Student: How does a nanobody grip a site that mixes greasy side chains, charged groups and a strand's exposed backbone? That is the problem posed by this UPF0033 domain-containing protein from Nitrososphaerota.

The target is: MSEPEKTLDVRGLYCPSPAMQTVVELSKMQVGQTLLVLADDPAAEDDISDLCRTRGHELVELKKNGTDLEFTIKKIK

The starting nanobody is: EVQLVESGGGVVQPGGSLRLSCAASGFTISNHAMYWYRQAAGIERELIASILPDDYAVYVDSVKGRFTISRDNSENTMYLQMNSLRAEDTGLYYCAKRRPIEDEEENRVRFGSLVWGQGTLVTVSS

In silico complex, binder last:
């Protein structure tokens, strides 16, 4: 069941922009909402996963297809 | 519409300090990720510092511990305090932000080019 409230497309951007923009978009969302993040910088895998851990958001799913990354993130706080 | 104006550059000896300013107009800096870049002669602009709306800051290793990014929302101005300057810090310093592009589908945001100021020159030499 796919229910992201918003999609953030940061493909073509390099570290730290994908992670920084993800934090900005999550700050605009309500607790419980989901964000779909599209990225293709290899550094974004660790950067965005780390921000979910340190900021207390749930990384629901990470899909990888070559360099293409798709994060489903649930805002927890 | 959106403008960024850097200032505060100058000539300083190694070990010295400078504080750069980035005056923003046409948007509110408190709602955006903001960036400092620098460009040494003959190379591409490189990101050196970034700041989030909640004042969380990220620095590249070469400036970590020496530079501090900050902002004053009441003045709509971002700052870069540069301490312990080295010759390798010489270059043009730019503040920047990403320009969001919202799709007609309302629930999608992507980003276009960076918006830059004119740059302010920092020269570190004896």
């Amino acid at each position: 069941m796919s229910e992201p409230e918003k999609t953030l497309d940061v493909r073509g951007l390099y570290c730290p922009s994908p992670a920084m923009q993800t934090v900005v978009e999550l700050s605009k969302m309500q607790v419980g909402q989901t964000l779909l993040v599209l990225a293709d910088d290899p550094a974004a895998e660790d950067d965005i996963s780390d921000l979910c851990r340190t900021r207390g958001h749930e990384l629901v799913e990470l899909k990888k297809n070559g360099t293409d990354l798709e994060f489903t993130i649930k805002k927890i706080k | 519409e959106v403008q960024l104006v850097e200032s505060g550059g100058g000539v300083v000896q190694p070990g010295g300090s400078l504080r750069l300013s980035c005056a923003a107009s046409g948007f509110t800096i408190s709602n955006h990720a903001m960036y400092w870049y620098r460009q040494a002669a003959g190379i591409e602009r490189e990101l050196i510092a970034s700041i989030l709306p909640d004042d969380y800051a990220v620095y590249v290793d070469s400036v970590k511990g020496r530079f501090t990014i900050s902002r004053d929302n009441s003045e709509n101005t971002m700052y870069l305090q540069m301490n312990s300057l080295r010759a390798e810090d010489t270059g043009l310093y730019y503040c920047a932000k990403r320009r969001p592009i919202e799709d007609e589908e309302e629930n999608r945001v992507r980003f276009g080019s960076l918006v830059w100021g004119q740059g302010t020159l920092v020269t570190v030499s004896s």

Tutor: It has to cover the nonpolar surface while finding partners for the polar groups it buries. Every structure and binding effect here is a computed guess, presumably reasonable but not measured. Numbering runs sequentially along each chain, not by an antibody scheme.

At the start, the binder's CDR3 loop pairs with the target's strand at Thr7 and Asp9, while CDR2 faces the target's helical residues Met20, Val23, Val24 and Arg55. Each variant is made from the best design so far, the incumbent, and compared with it.

Student: Take arginine 108 to tyrosine, in CDR3. Which word fits its binding, stronger or weaker?

Tutor: Weaker, by prediction. Arg108 lies against the target's Thr7 and forms a salt bridge with Asp9, though it is also near the positive Arg11. The variant has no reliable placement on the target, which suggests that the bridge is worth more than relief from that repulsion.

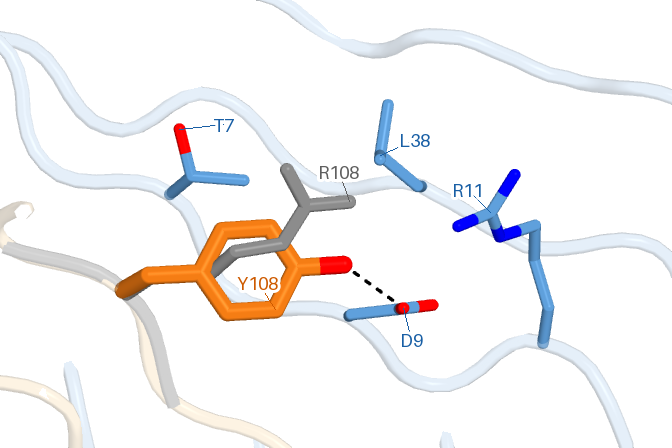
Arginine 108 to tyrosine, with the old side chain gray, the new one orange, and the target's Thr7, Asp9, Arg11 and Leu38 blue. The close-ups each come from a single predicted structure, whose polar contacts are dashed; only those that persist from model to model count as bonds in the text.

Student: Is asparagine 31 to isoleucine, in CDR1, likely to strengthen binding?

Tutor: No, it is predicted to weaken it. Asn31 only grazes the target's Val24, yet with isoleucine the binder's position becomes uncertain. So marginal a contact doesn't explain the loss.

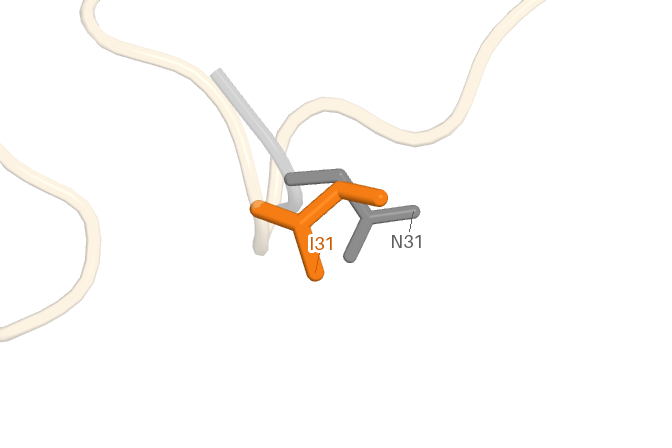
Asparagine 31 to isoleucine, with no target residue close enough to be drawn.

Student: What's the binding verdict on tyrosine 56 to glutamine, in CDR2?

Tutor: Unfavorable: much weaker predicted binding. Tyr56 just brushes the target's Arg55, and the glutamine variant gives no dependable complex. The aromatic ring may matter more than that light touch implies, perhaps by supporting the loop.

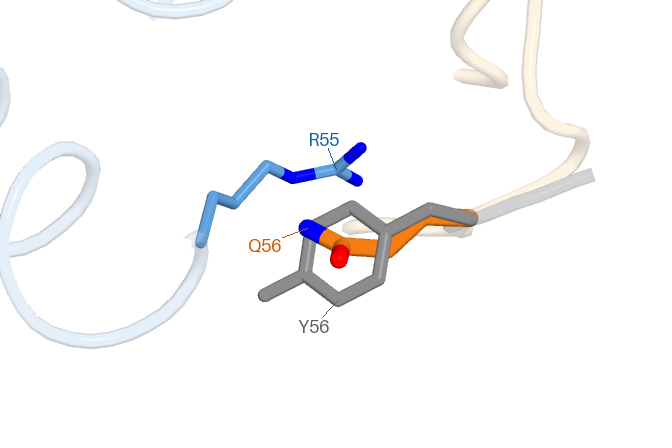
Tyrosine 56 to glutamine beside the target's Arg55, with the variant laid onto the earlier design's pose.

Student: Does tyrosine 56 to isoleucine weaken or strengthen binding?

Tutor: It weakens it, in the prediction. Again the complex is too uncertain to tell what becomes of the contact with the target's Arg55. Nonpolar character alone seems a poor substitute for tyrosine's flat ring and hydroxyl.

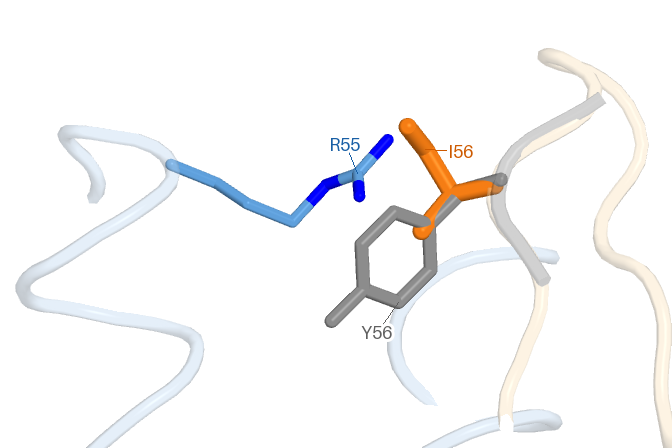
Tyrosine 56 to isoleucine, next to the target's Arg55.

Student: If we change aspartate 54 to tyrosine, in CDR2, does the binder hold on any differently?

Tutor: Yes, its grip is expected to loosen. Asp54 makes a salt bridge with the target's Arg55, which a neutral ring cannot reproduce. The variant settles into no clear arrangement, plausibly for want of that charge pair.

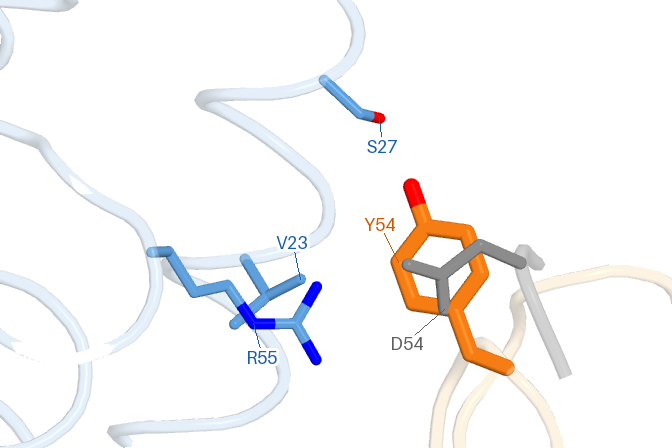
Aspartate 54 to tyrosine, with the target's Val23, Ser27 and Arg55.

Student: Does tyrosine 35 to leucine, in CDR1, give better affinity than the incumbent has?

Tutor: No, poorer predicted affinity. Tyr35 hydrogen-bonds to the target's Gln21, whereas leucine is shorter and has no polar tip. That may account for the loss, though the variant's own contacts can't be read with confidence.

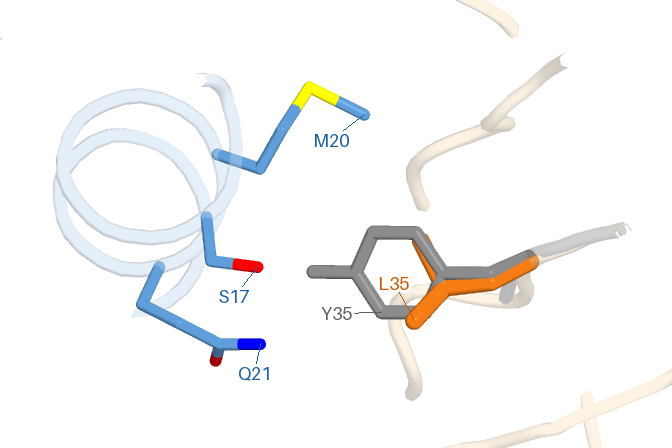
Tyrosine 35 to leucine, overlaid on the earlier design's pose, near the target's Ser17, Met20 and Gln21.

Student: Pick the word for valine 109 to arginine, in CDR3: stronger or weaker?

Tutor: Far weaker, as computed. Val109 pairs its backbone with the target's Thr7 and Asp9 and rests against Leu8. With arginine, no trustworthy complex emerges. Valine's compact, branched shape favors strands, and a long, charged replacement may unsettle the pairing.

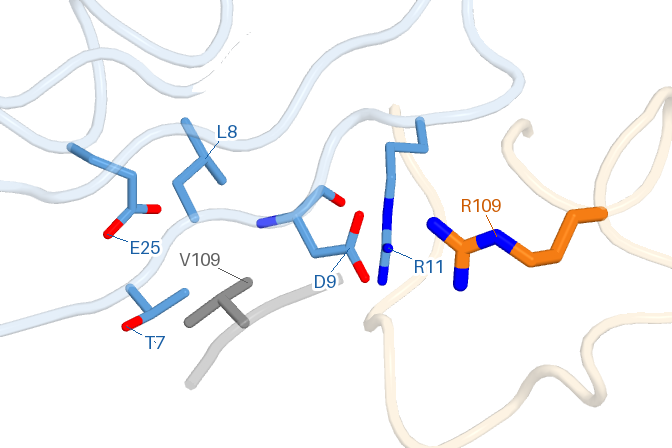
Valine 109 to arginine, overlaid on the earlier design's pose, with the target's Thr7, Leu8, Asp9, Arg11 and Glu25.

Student: Is leucine 52 to alanine, in CDR2, likely to strengthen binding?

Tutor: Yes, the predicted gain is large, and this variant becomes the incumbent. Alanine touches the target's Met20 and Val23, as leucine does. Around it, the binder's Ser50 and Tyr56 now reach the target's Met20, and the binder's Pro53 meets the target's Ser27.

The smaller side chain probably lets the whole loop sit closer to the helix. That apparently outweighs losing the hydrogen bond from the binder's Tyr35 to the target's Gln21.

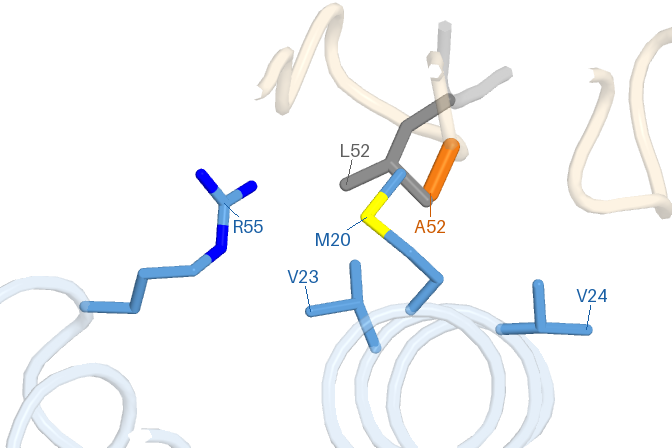
Leucine 52 to alanine, with the target's Met20, Val23, Val24 and Arg55.

Student: What's the verdict on alanine 52 to valine?

Tutor: Unfavorable: much weaker modelled binding. Valine keeps contact with the target's Met20 and Val23 and adds Val24, but the binder's Pro53 and Val58 come away from the target's Ser27 and Pro16, respectively. Like leucine, it seems to prop the loop away, so a local gain costs contacts elsewhere.

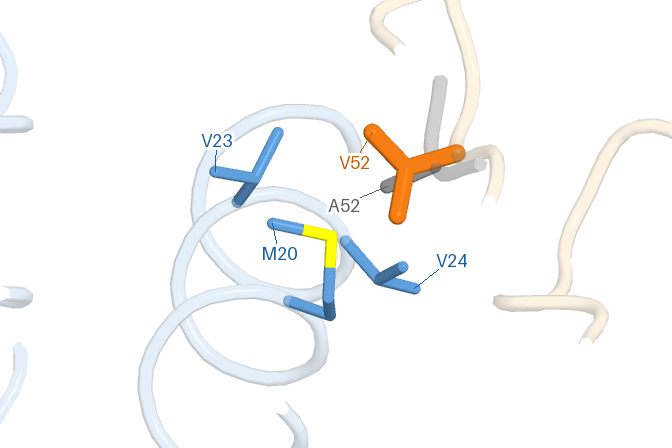
Alanine 52 to valine, facing the target's Met20, Val23 and Val24.

Student: Does serine 50 to isoleucine, also in CDR2, weaken or strengthen binding?

Tutor: It is predicted to weaken it greatly. Serine touches the target's Met20, and isoleucine reaches Val24 as well. The binder's Tyr35 regains its bond to the target's Gln21, but the binder's Val58 leaves the target's Pro16. Extra bulk here may tilt a closely fitted surface.

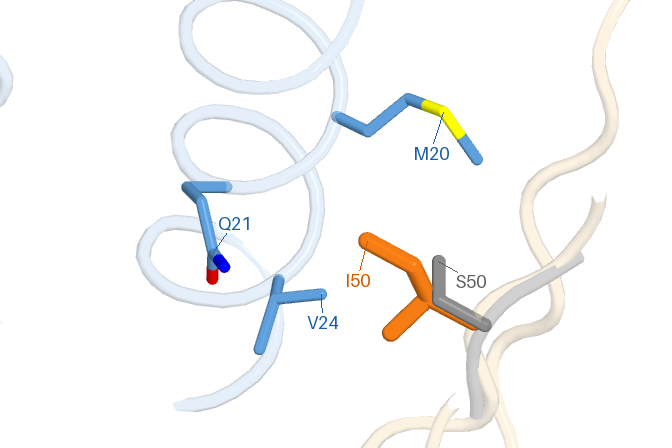
Serine 50 to isoleucine near the target's Met20, Gln21 and Val24, with the old binder laid onto the new pose.

Student: If we change valine 109 to tyrosine, does the binder hold on any differently?

Tutor: Yes, less firmly, by prediction. In the incumbent, Val109 touches the target's Lys6, Leu8 and Glu25. Tyrosine preserves the backbone pairing and the Lys6 and Glu25 contacts but gives up Leu8, a likely cause of the decline. Elsewhere, the binder's Ala33 gains contact with the target's Met20, while the binder's Arg108 stops packing against the target's Asp9.

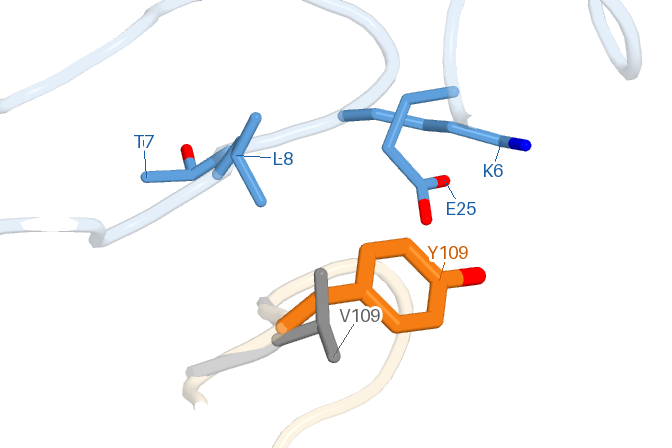
Valine 109 to tyrosine, among the target's Lys6, Thr7, Leu8 and Glu25.

Student: Does tyrosine 56 to arginine give better affinity than the incumbent has?

Tutor: No, far poorer computed affinity. Tyr56 now lies across the target's Met20, Val23 and Arg55, and the arginine variant cannot be placed reliably. Presumably it sacrifices the ring's packing while bringing a positive charge toward Arg55.

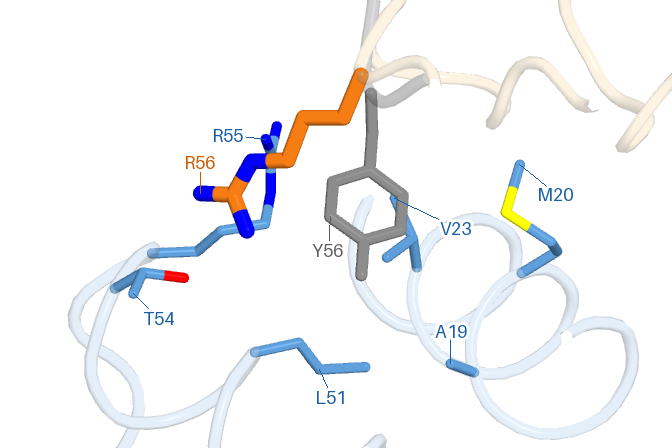
Tyrosine 56 to arginine, overlaid on the earlier design's pose, with target residues including Met20, Val23 and Arg55.

Student: Stronger or weaker for valine 109 to tryptophan?

Tutor: Much weaker, in the prediction. The backbone pairing survives, tryptophan adds a hydrogen bond to the target's Glu25, and the binder's Ala33 reaches the target's Met20. But contact with the target's Leu8 disappears, as it does with tyrosine. A snug nonpolar fit seems more valuable here than an added polar bond.

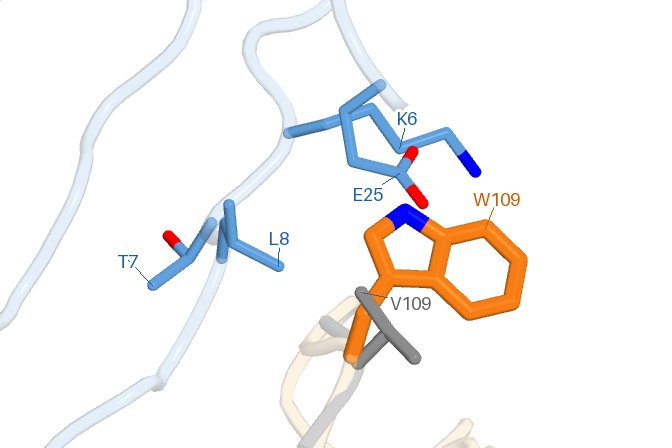
Valine 109 to tryptophan, among the target's Lys6, Thr7, Leu8 and Glu25.

Student: Is asparagine 107 to tryptophan, in CDR3, likely to strengthen binding?

Tutor: No, it is expected to weaken it sharply. Asn107 hydrogen-bonds to the backbone of the target's Glu5, leans on Lys6 and pairs backbone to backbone with Thr7. Tryptophan leaves the binding geometry unresolved, perhaps because it is too large for this end of the strand.

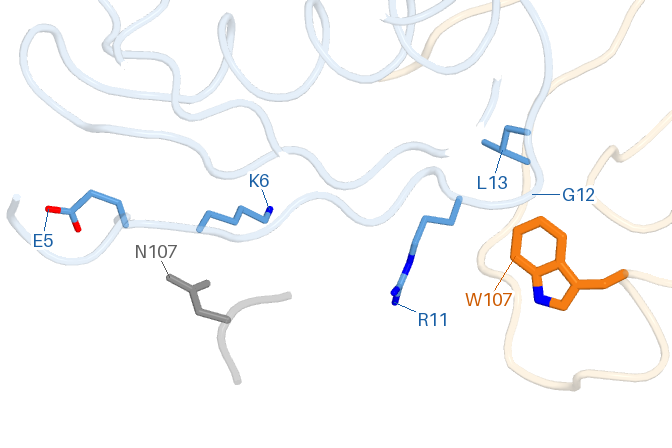
Asparagine 107 to tryptophan, overlaid on the earlier design's pose, with the target's Glu5, Lys6, Arg11, Gly12 and Leu13.

Student: What's the binding verdict on aspartate 54 to asparagine?

Tutor: Unfavorable: weaker predicted binding. The salt bridge to the target's Arg55 gives way to a backbone hydrogen bond, and the binder's Val109 loses touch with the target's Lys6. Since asparagine is nearly aspartate's size but neutral, this points to the charge, in agreement with the tyrosine variant.

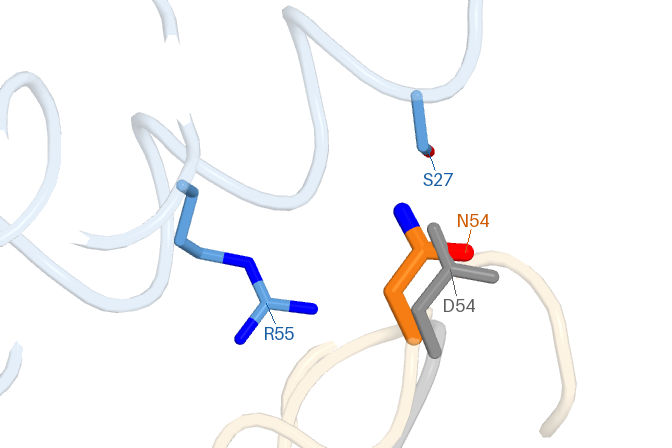
Aspartate 54 to asparagine, beside the target's Ser27 and Arg55.

Student: Does arginine 98 to tyrosine, in CDR3, weaken or strengthen binding?

Tutor: It strengthens it, as modelled, and the change joins Ala52 in the incumbent. Both side chains lie against the target's Leu13, so the contacts alone don't explain the gain. Possibly a neutral ring suits that greasy neighbor better than a charged group that is costly to shield from water.

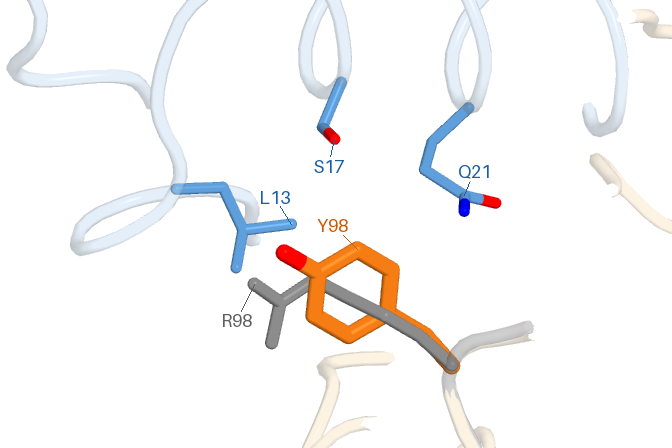
Arginine 98 to tyrosine, with the target's Leu13, Ser17 and Gln21.

Student: If we change asparagine 107 to histidine, does the binder hold on any differently?

Tutor: Not really; predicted binding is about the same, so the incumbent keeps asparagine. Histidine retains the backbone pairing with the target's Thr7 but drops the Glu5 bond and the Lys6 contact. Those seem dispensable, provided the side chain leaves the pairing intact, as tryptophan may not.

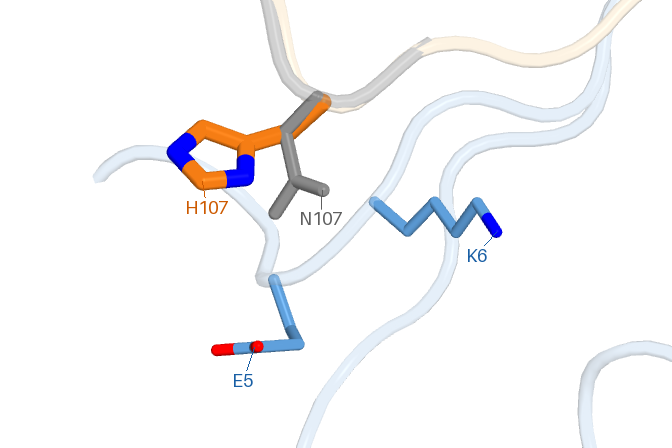
Asparagine 107 to histidine, near the target's Glu5 and Lys6.

Student: Which design comes out best overall?

Tutor: The one combining leucine 52 to alanine with arginine 98 to tyrosine. It is predicted to bind far better than the start, and its interface is modelled with confidence.

Its sequence is: EVQLVESGGGVVQPGGSLRLSCAASGFTISNHAMYWYRQAAGIERELIASIAPDDYAVYVDSVKGRFTISRDNSENTMYLQMNSLRAEDTGLYYCAKYRPIEDEEENRVRFGSLVWGQGTLVTVSS

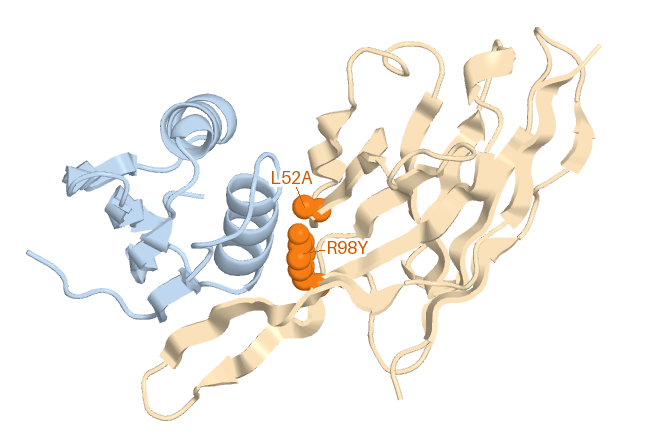
The whole final complex, with the target pale blue, the binder pale orange, and the changed side chains Ala52 and Tyr98 as orange spheres.

Student: So what does this target want from a binder?

Tutor: Along the strand, the predictions favor backbone pairing through binder positions 107 and 109. Asparagine or histidine serves at 107, while 109 prefers compact valine against the target's Leu8. Tyrosine is favored over arginine at 98, beside the target's Leu13. The binder's Phe111 covers the target's Leu8, Val10, Leu13 and Gln21, though no variant tests it.

Against the helices, they favor small side chains at binder positions 50 and 52, with tyrosine at 56 spanning the target's Met20, Val23 and Arg55. They also favor complementary charges, pairing the binder's Asp54 and Arg108 with the target's Arg55 and Asp9. The binder's Tyr35, which in the final design hydrogen-bonds to the target's Ser17, looks worth keeping, as does Asn31.

The predictions argue against neutralizing those salt bridges, removing the ring at 56, putting tryptophan at 107, or adding bulk at 50, 52 or 109, even when the larger side chain makes a new contact of its own.